A minibinder against a Eubacteriales NTPase

A tryptophan sits on a strand of our target, an NTPase from Eubacteriales, in a site made of strands, loops and a stretch of helix. Facing it is a three-helix minibinder of 63 residues.

The target: MKHLFLTGEKQVGKSTLLRRLLGELGLAPAGFETRLWMQDGMRHGFFFHSFLPVDPYYNDCPCTLRVAPQQTVAVLPVFEQIGVRCLRAAQESDRSVILLDELGKLERDAFGFQREVLACLDGCRPVLGVLQKGDYPLSAAIRAREDVLLLTVTPENRDMLFSQALEALKAALIKAQ

The starting binder: MDSEIVRDIFQEMAKIAQKYANEETDPEIREVLKRMVEAAKGMKFKELSDLLSELNRLFEERQ

Here is the predicted structure of the unmutated complex.
């Protein structure tokens, strides 16, 4: 195993678990996370946040736009331009781990970004990620890899999975040296 | 912040808002979407964010 991905129901604590792993090992990741965009107590959507600087833009780029009560649209150039640069920087960085939080519906039409995700997985660094539930080509490609451990997080197994994930990540980091 | 990337992102936001403004039948919601188009074209993120707050309020009122 080289890469660790978490899946499960929304708001089950997947991102929190990954952050605990990084904190336990004192690791600062490369890669990205989507961050909740709030204003005046209202949820507007998500920002794309890169852990490394991305020239010419760094952080808090809105990657969604809510245009109807049930219509939130991905801003694809954020993934295809900011996201691609983020992942290329991650592959060239001195960070020991790449965080991809999260992958699913938003980037499903961002084919350049998806290629860079796969390039990260083909590299020498362990990848930590969150896969949304759903049948997307990128998710299927990740699940099919022999070097990926996919863990389903539930409220009942969350603490037990932390110990398992920590040992798996430690082993992957040793192999990457 | 004047990169081609930032301009492409705001241009996409303007296109999205324009598409939904063209399809919207509620005149108050359509007007906010039209203002979002102009804010995005002007690369005015703060104004766009404020317009999103107004739009969300209108969505809640229509429910």
């Amino acid at each position: 195993m080289k890469h660790l991905f978490l899946t499960g129901e929304k708001q089950v604590g997947k991102s929190t678990l990954l952050r605990r792993l990084l904190g336990e090992l004192g690791l600062a990741p490369a890669g990205f996370e989507t961050r909740l965009w709030m204003q005046d107590g209202m949820r507007h959507g998500f920002f794309f946040h890169s852990f490394l600087p991305v020239d010419p833009y760094y952080n808090d780029c809105p990657c969604t736009l809510r245009v109807a009560p049930q219509q939130t649209v991905a801003v694809l150039p954020v993934f295809e331009q900011i996201g691609v640069r983020c992942l290329r920087a991650a592959q060239e960085s001195d960070r020991s781990v790449i965080l991809l939080d999260e992958l699913g519906k938003l980037e499903r039409d961002a084919f350049g970004f998806q290629r860079e995700v796969l390039a990260c997985l083909d590299g020498c660094r362990p990848v930590l990620g969150v896969l949304q539930k759903g049948d997307y080509p990128l998710s299927a490609a990740i699940r099919a890899r022999e070097d990926v451990l996919l863990l389903t997080v539930t409220p009942e197994n969350r603490d037990m999975l932390f110990s398992q994930a920590l040992e798996a990540l430690k082993a992957a980091l040793i192999k990457a040296q | 912040m004047d990169s081609e990337i930032v301009r492409d992102i705001f241009q996409e936001m303007a296109k999205i808002a324009q598409k939904y403004a063209n399809e919207e039948t509620d005149p108050e919601i359509r007007e906010v979407l039209k203002r979002m188009v102009e804010a995005a074209k002007g690369m005015k993120f703060k104004e766009l964010s404020d317009l999103l707050s107004e739009l969300n309020r209108l969505f809640e009122e229509r429910q």

Every structure here, and every gain, loss or tie, is a computed estimate rather than a measurement. Mutated residues are always the binder's, and the partners they touch are the target's.

Trial 1. We begin with isoleucine 9 to tyrosine, asparagine 56 to glutamate and phenylalanine 59 to methionine. On the first helix, Ile9 rests against target Cys61, Pro77, Val78 and Ile82. On the third, Asn56 hydrogen-bonds to His44 and Arg66, and Phe59 covers Arg66 through Pro69. The set is predicted to underperform the running best, our starting design. Glu56 gains a salt bridge to Arg66, but Tyr9 loses Pro77 and Ile82, perhaps fitting that nonpolar patch poorly.

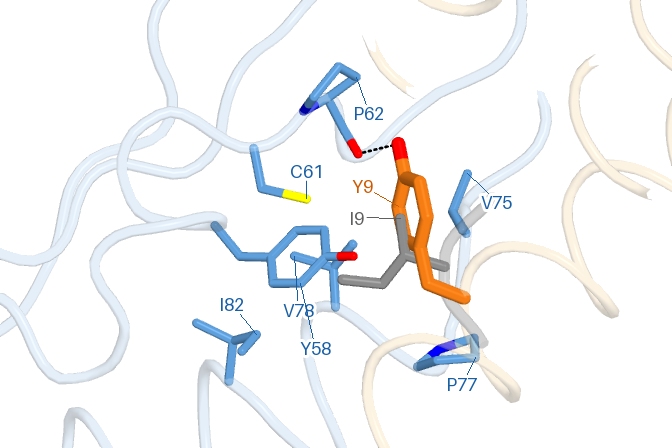
Isoleucine 9 to tyrosine near target Cys61, Pro77 and Ile82, with the old side chain gray, the new orange and target residues blue. Dashes in these pictures mark polar contacts in a single prediction; a bond that most other predictions lack is treated as absent in the text.

Trial 2. Next come phenylalanine 45 to histidine and phenylalanine 59 to tyrosine. Phe45, on the third helix, meets target Trp37, Phe47 and Pro62, while Phe59 covers Arg66 through Pro69. Binding-wise, the variant is predicted to be impaired. Tyr59 hydrogen-bonds to the Val67 backbone, but His45 holds no steady contact. Histidine is probably too polar for that aromatic cluster.

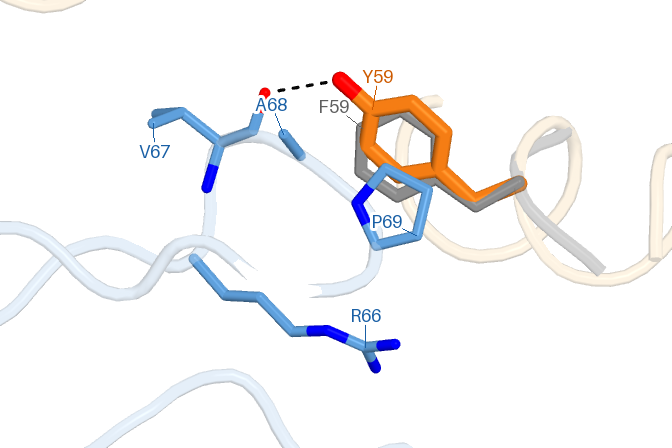
Phenylalanine 59 to tyrosine beside target Arg66 through Pro69.

Trial 3. Now take methionine 13 to leucine, leucine 52 to glutamate and leucine 55 to methionine. Met13 contacts target Pro62, Leu65 and Val75; Leu52 contacts Trp37, His44 and Leu65; Leu55 grazes Arg66 and Val67. The predicted affinity trails that of the running best. Leu13 loses Pro62 and Glu52 loses Trp37, so reduced nonpolar packing and a charge in greasy surroundings may both cost something.

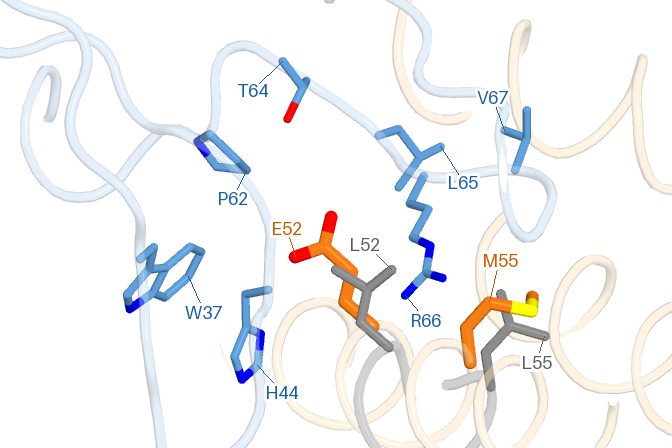
Leucine 52 to glutamate and leucine 55 to methionine near target Trp37, His44 and Arg66.

Trial 4. We try leucine 33 to glutamate, leucine 55 to tyrosine and glutamate 60 to alanine. Both leucines brush target Val67, and Glu60 brushes Met42. The model gives a large regression from the running best. Tyr55 hydrogen-bonds to the Val67 backbone, but binder Asn56 and Phe59 lose contacts with Arg66. A charge at 33, on the middle helix, might also disturb the binder's own packing.

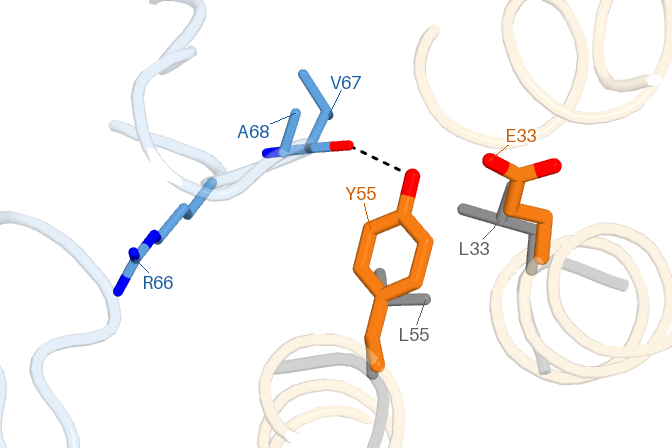
Leucine 55 to tyrosine and leucine 33 to glutamate near target Arg66, Val67 and Ala68.

Trial 5. Consider aspartate 8 to threonine and phenylalanine 59 to tryptophan. Asp8 hydrogen-bonds to target Gln81, and Phe59 lies over Arg66 through Pro69. Predicted binding is better than that of the running best, so we carry both forward. Thr8 settles against Pro77, Trp59 keeps the phenylalanine's partners, and binder Ser49 gains a hydrogen bond to Trp37. The broader ring may cover its patch more fully, though either mutation could be responsible.

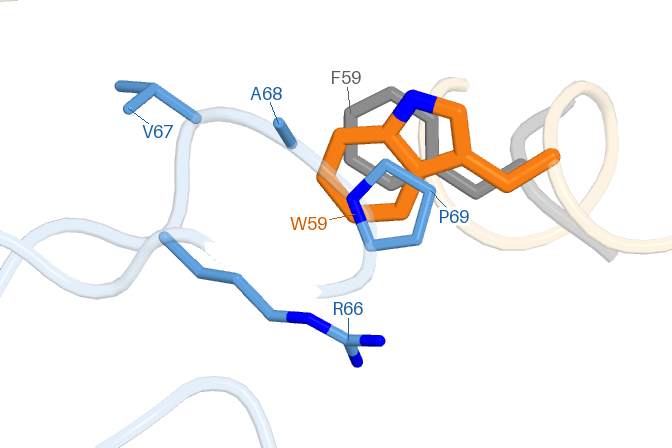
Phenylalanine 59 to tryptophan beside target Arg66 through Pro69.

Trial 6. Here we have isoleucine 5 to threonine and leucine 52 to phenylalanine. Ile5 leans on target Gln81, Ile82 and Arg85, and Leu52 now touches Trp37, His44 and Arg66. The pair is predicted to be detrimental to binding. Thr5 hydrogen-bonds to Gln81 and Arg85, but Phe52 trades Arg66 for Leu65, and binder Ser49 loses its bond to Trp37. The ring may be too bulky there.

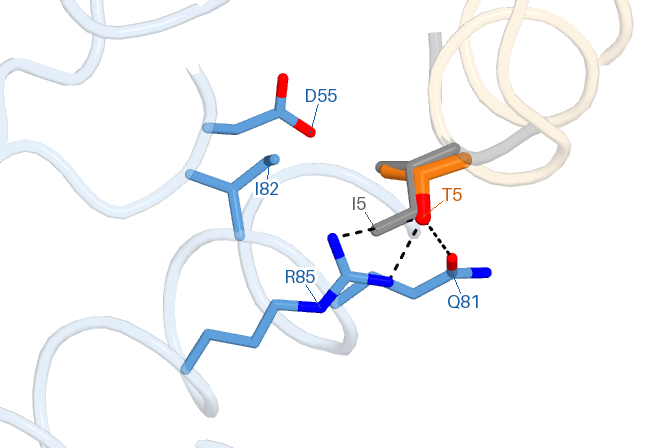
Isoleucine 5 to threonine near target Gln81, Ile82 and Arg85.

Trial 7. Along the third helix, we make phenylalanine 45 to methionine, leucine 52 to valine and leucine 55 to phenylalanine. Phe45 and Leu52 both touch target Trp37, while Leu55 skims Arg66. This set underperforms the running best in the model. Met45 loses Phe47, and Val52, probably too short, keeps only His44. Phe55 takes up Val67 and Ala68 as binder Trp59 loses them, suggesting the rings compete.

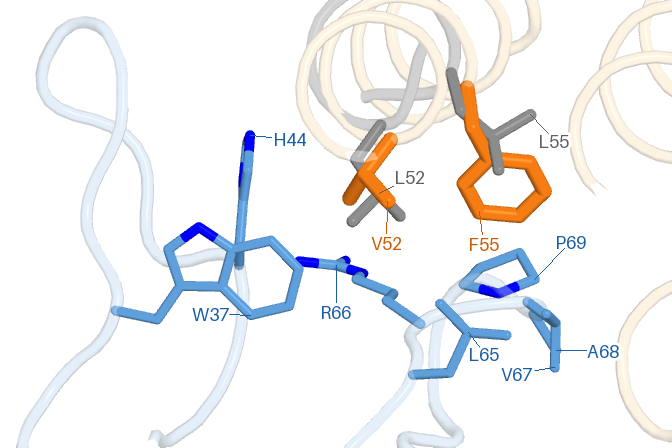
Leucine 52 to valine and leucine 55 to phenylalanine near target His44, Val67 and Ala68.

Trial 8. Next are glutamate 12 to serine and leucine 52 to phenylalanine. Glu12 lies along target Val75 and Pro77, and Leu52 against Trp37, His44 and Arg66. Binding is expected to be impaired. Ser12 keeps only Pro77, and Phe52 again shifts to Leu65 while binder Ser49 loses its bond to Trp37, consistent with crowding.

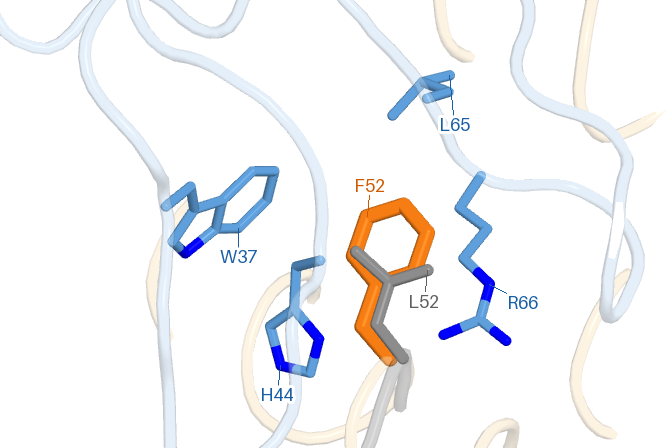
Leucine 52 to phenylalanine among target Trp37, His44, Leu65 and Arg66.

Trial 9. We pair glutamate 23 to methionine with leucine 52 to phenylalanine. Glu23 has no lasting target contact, whereas Leu52 has Trp37, His44 and Arg66. The computed affinity trails that of the running best. Met23 stays clear of the target and Phe52 retains only His44, making the ring the likelier cause.

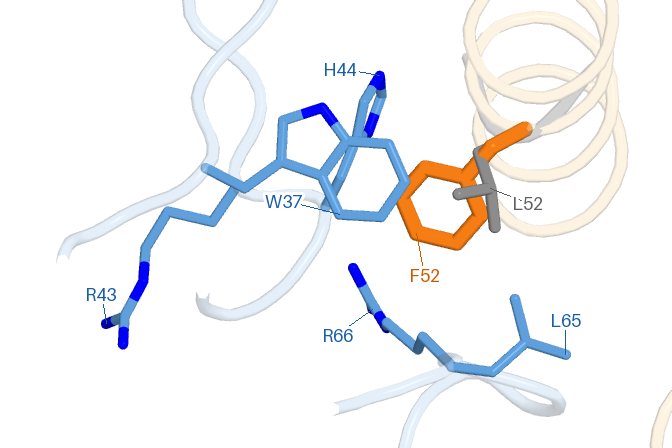
Leucine 52 to phenylalanine near target Trp37, His44 and Arg66.

Trial 10. Take tyrosine 20 to glutamine, serine 53 to threonine and asparagine 56 to threonine. Tyr20 contacts target Val67, Gln71 and Val73; Ser53 hydrogen-bonds to His44; Asn56 touches Met42 and bonds to Arg66. The prediction is an improvement on the running best, and all three are kept. Gln20 retains only Val67 and Thr56 only Met42, but Thr53 bonds to both Gln39 and His44 and touches Met42. Its hydroxyl and methyl plausibly suit that mixed surface, though we cannot apportion credit.

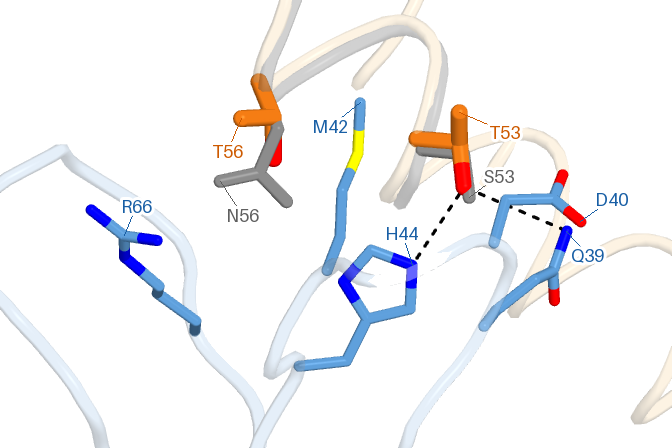
Serine 53 to threonine and asparagine 56 to threonine near target Gln39, Met42 and His44.

Trial 11. Now come isoleucine 5 to aspartate, glutamate 12 to tryptophan and tryptophan 59 to leucine. Ile5 touches target Gln81, Ile82 and Arg85; Glu12, Val75 and Pro77; Trp59, Arg66 through Pro69. Modelled binding is far worse than that of the running best. Asp5 forms a salt bridge with Arg85 and Trp12 adds Leu76, but Asp5 loses Ile82 and Leu59 loses Arg66 and Val67. The lost packing probably outweighs the gains.

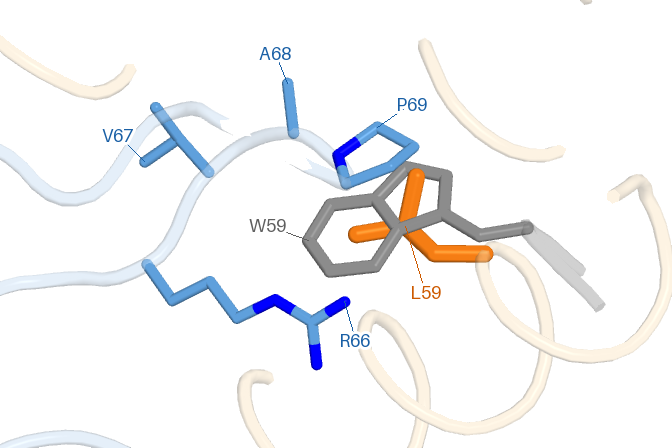
Tryptophan 59 to leucine beside target Arg66 through Pro69.

Trial 12. We combine phenylalanine 45 to methionine with leucine 52 to phenylalanine. Phe45 contacts target Trp37, Phe47 and Pro62, and Leu52 shares Trp37. The pair is predicted to be strongly detrimental. Both keep their partners and Phe52 adds Leu65, while binder Met36 loses Leu65 and Ser49 its bond to Gln39. Those changes hardly explain so large a drop.

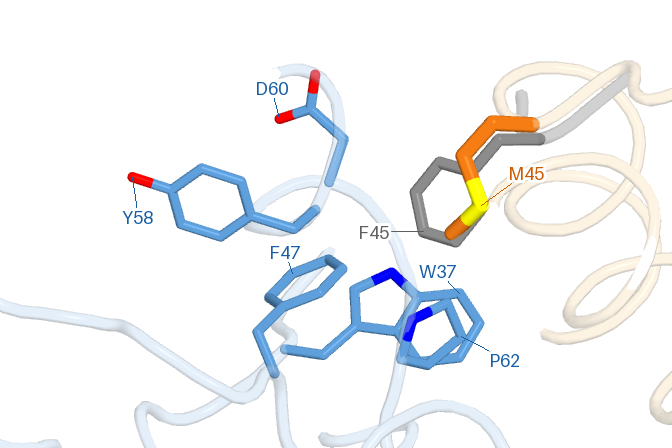
Phenylalanine 45 to methionine near target Trp37, Phe47 and Pro62.

Trial 13. This time, isoleucine 5 to threonine accompanies phenylalanine 45 to methionine. Ile5 sits against target Gln81, Ile82 and Arg85, and Phe45 against Trp37, Phe47 and Pro62. The set roughly matches the running best in the model and is not kept. Thr5 hydrogen-bonds to Gln81, and Met45 preserves the ring's partners. Both seem tolerable, pointing to Phe52 as the likelier burden in trials 6 and 12.

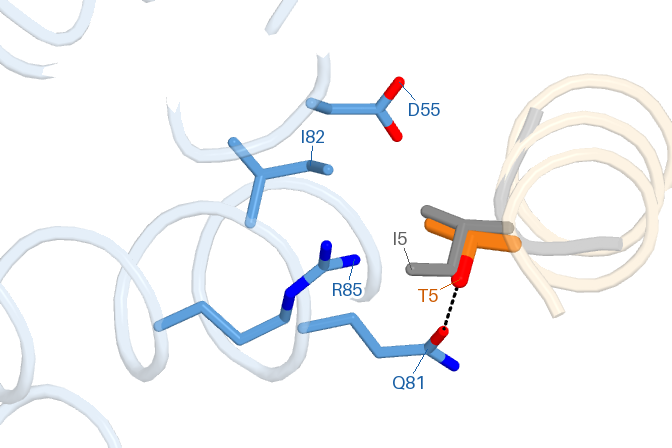
Isoleucine 5 to threonine near target Gln81, Ile82 and Arg85.

Trial 14. We try alanine 17 to methionine, asparagine 22 to aspartate and leucine 52 to phenylalanine. Ala17 grazes target Leu65 and Val67, Asn22 has no steady partner, and Leu52 meets Trp37, His44 and Arg66. Predicted binding is impaired. Met17 and Phe52 both reach Leu65, while binder Met36 loses it and Ser49 stops packing against Trp37. The added bulk may simply displace existing contacts.

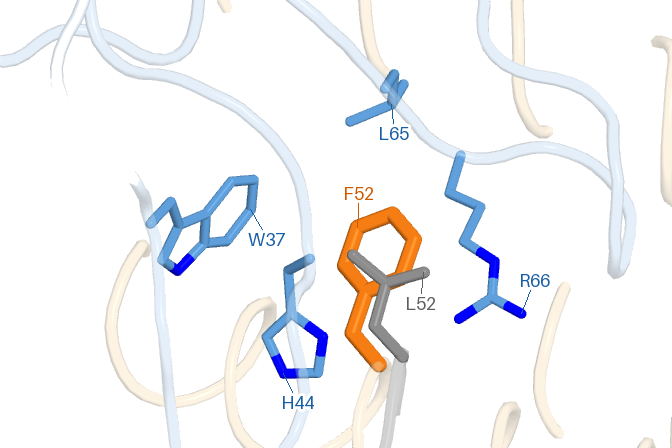
Leucine 52 to phenylalanine among target Trp37, His44, Leu65 and Arg66.

Trial 15. Consider threonine 53 to tyrosine and tryptophan 59 to methionine. Thr53 bonds to target Gln39 and His44, and Trp59 spans Arg66 through Pro69. The expected affinity falls far below that of the running best. Tyr53 touches Asp40, Met42 and His44 without those hydrogen bonds, Met59 loses Val67, and binder Ser49 loses Trp37. Polar anchoring and aromatic cover both appear to suffer.

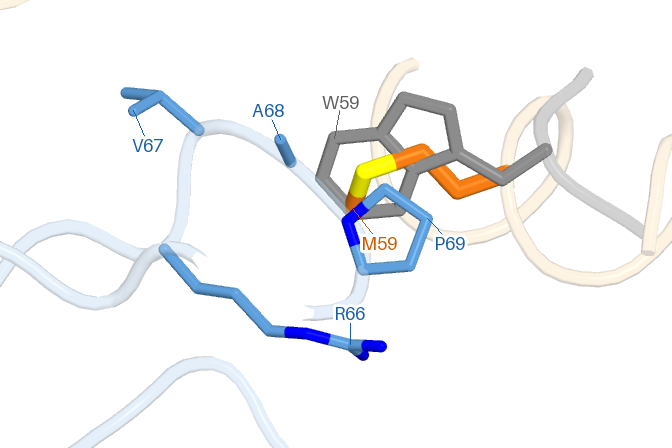
Tryptophan 59 to methionine beside target Arg66 through Pro69.

Trial 16. Next are phenylalanine 45 to histidine and serine 49 to glycine. Phe45 occupies the cluster around target Trp37, and Ser49 hydrogen-bonds to Trp37, Gln39 and, through backbone, His44. We get a predicted regression from the running best. His45 keeps its partners this time, but Gly49 retains only the backbone bond, and binder Thr53 loses Gln39. The missing hydroxyl probably matters, and glycine may loosen the helix.

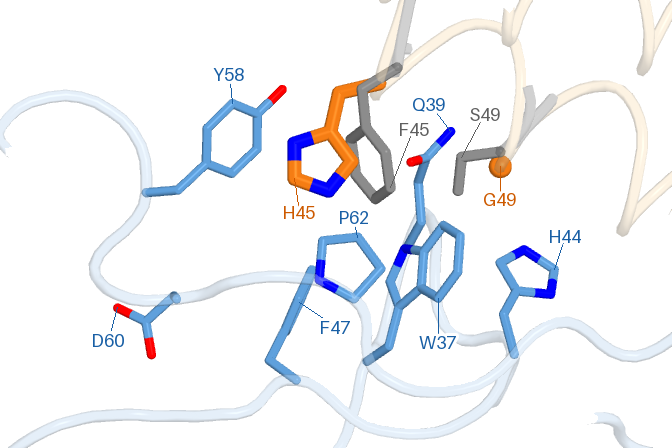
Phenylalanine 45 to histidine and serine 49 to glycine near target Trp37, Gln39 and Phe47.

Trial 17. We make aspartate 2 to glycine and leucine 55 to methionine. Asp2 touches target Pro56, Tyr57 and the like-charged Asp55, while binder Leu55 skims Arg66. Computed binding is on par with that of the running best, which stays. Gly2 leaves the interface and Met55 meets Val67. Relieved repulsion may offset lost packing.

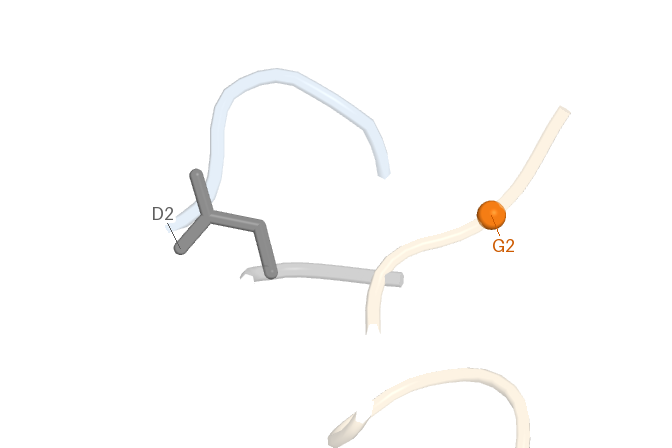
Aspartate 2 to glycine, with the old binder laid onto the new pose and no target residue close enough to draw.

Trial 18. Take aspartate 2 to tyrosine and glutamate 12 to valine. Asp2 borders target Asp55 through Tyr57, and Glu12 lies on Val75 and Pro77. The pair is predicted to be about neutral for binding and is not kept. Tyr2 retains only Tyr57 and Val12 only Pro77, suggesting that both positions have some latitude.

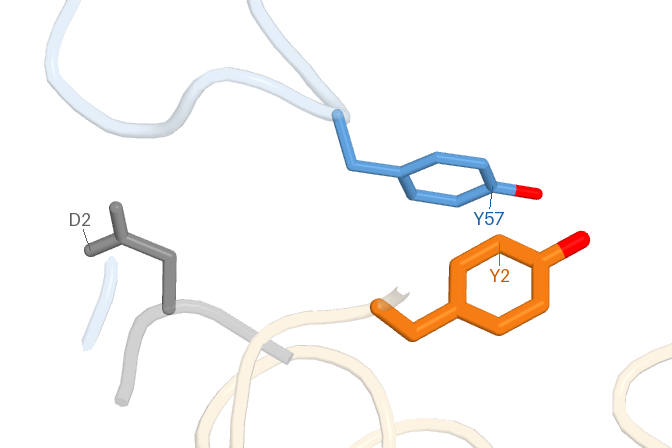
Aspartate 2 to tyrosine beside target Tyr57, with the old binder laid onto the new pose.

The overall best is the design from trial 10, carrying Thr8, Gln20, Thr53, Thr56 and Trp59. It is predicted to bind far better than the start, with a confidently modelled interface.

Its sequence: MDSEIVRTIFQEMAKIAQKQANEETDPEIREVLKRMVEAAKGMKFKELSDLLTELTRLWEERQ

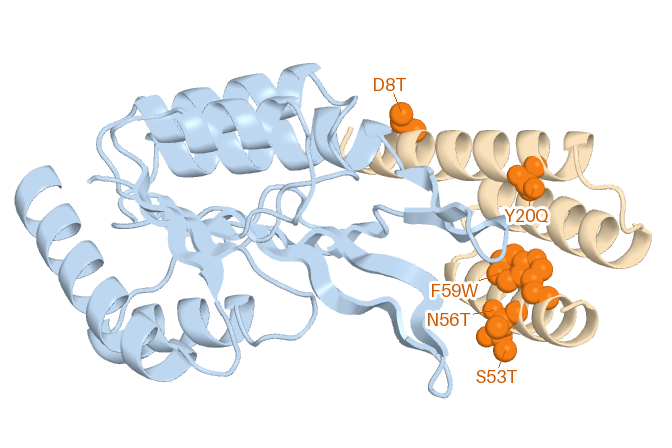
The final complex, with the target pale blue, the binder pale orange and side chains that differ from the start as orange spheres.

So what does this target want? Remembering that the mutations always came in groups, the predictions favor a large aromatic at binder position 59, tryptophan in the best design, over target Arg66 through Pro69. They favor leucine at 52 and phenylalanine, or perhaps methionine, at 45, both against target Trp37. Small hydroxyl side chains at 49 and 53 supply hydrogen bonds around target Trp37, Gln39 and His44. On the first helix, the best design keeps nonpolar Ile9, Met13 and Ile16 against target Leu65, Val75, Pro77 and their neighbors, while positions 2 and 12 seem more forgiving.

The predictions discourage phenylalanine at 52 most consistently, and also valine or glutamate there, histidine at 45, rings at 53 or 55, and leucine or methionine at 59. Above all, they favor preserving close packing and the small hydroxyls over trading them for extra bulk or a new salt bridge.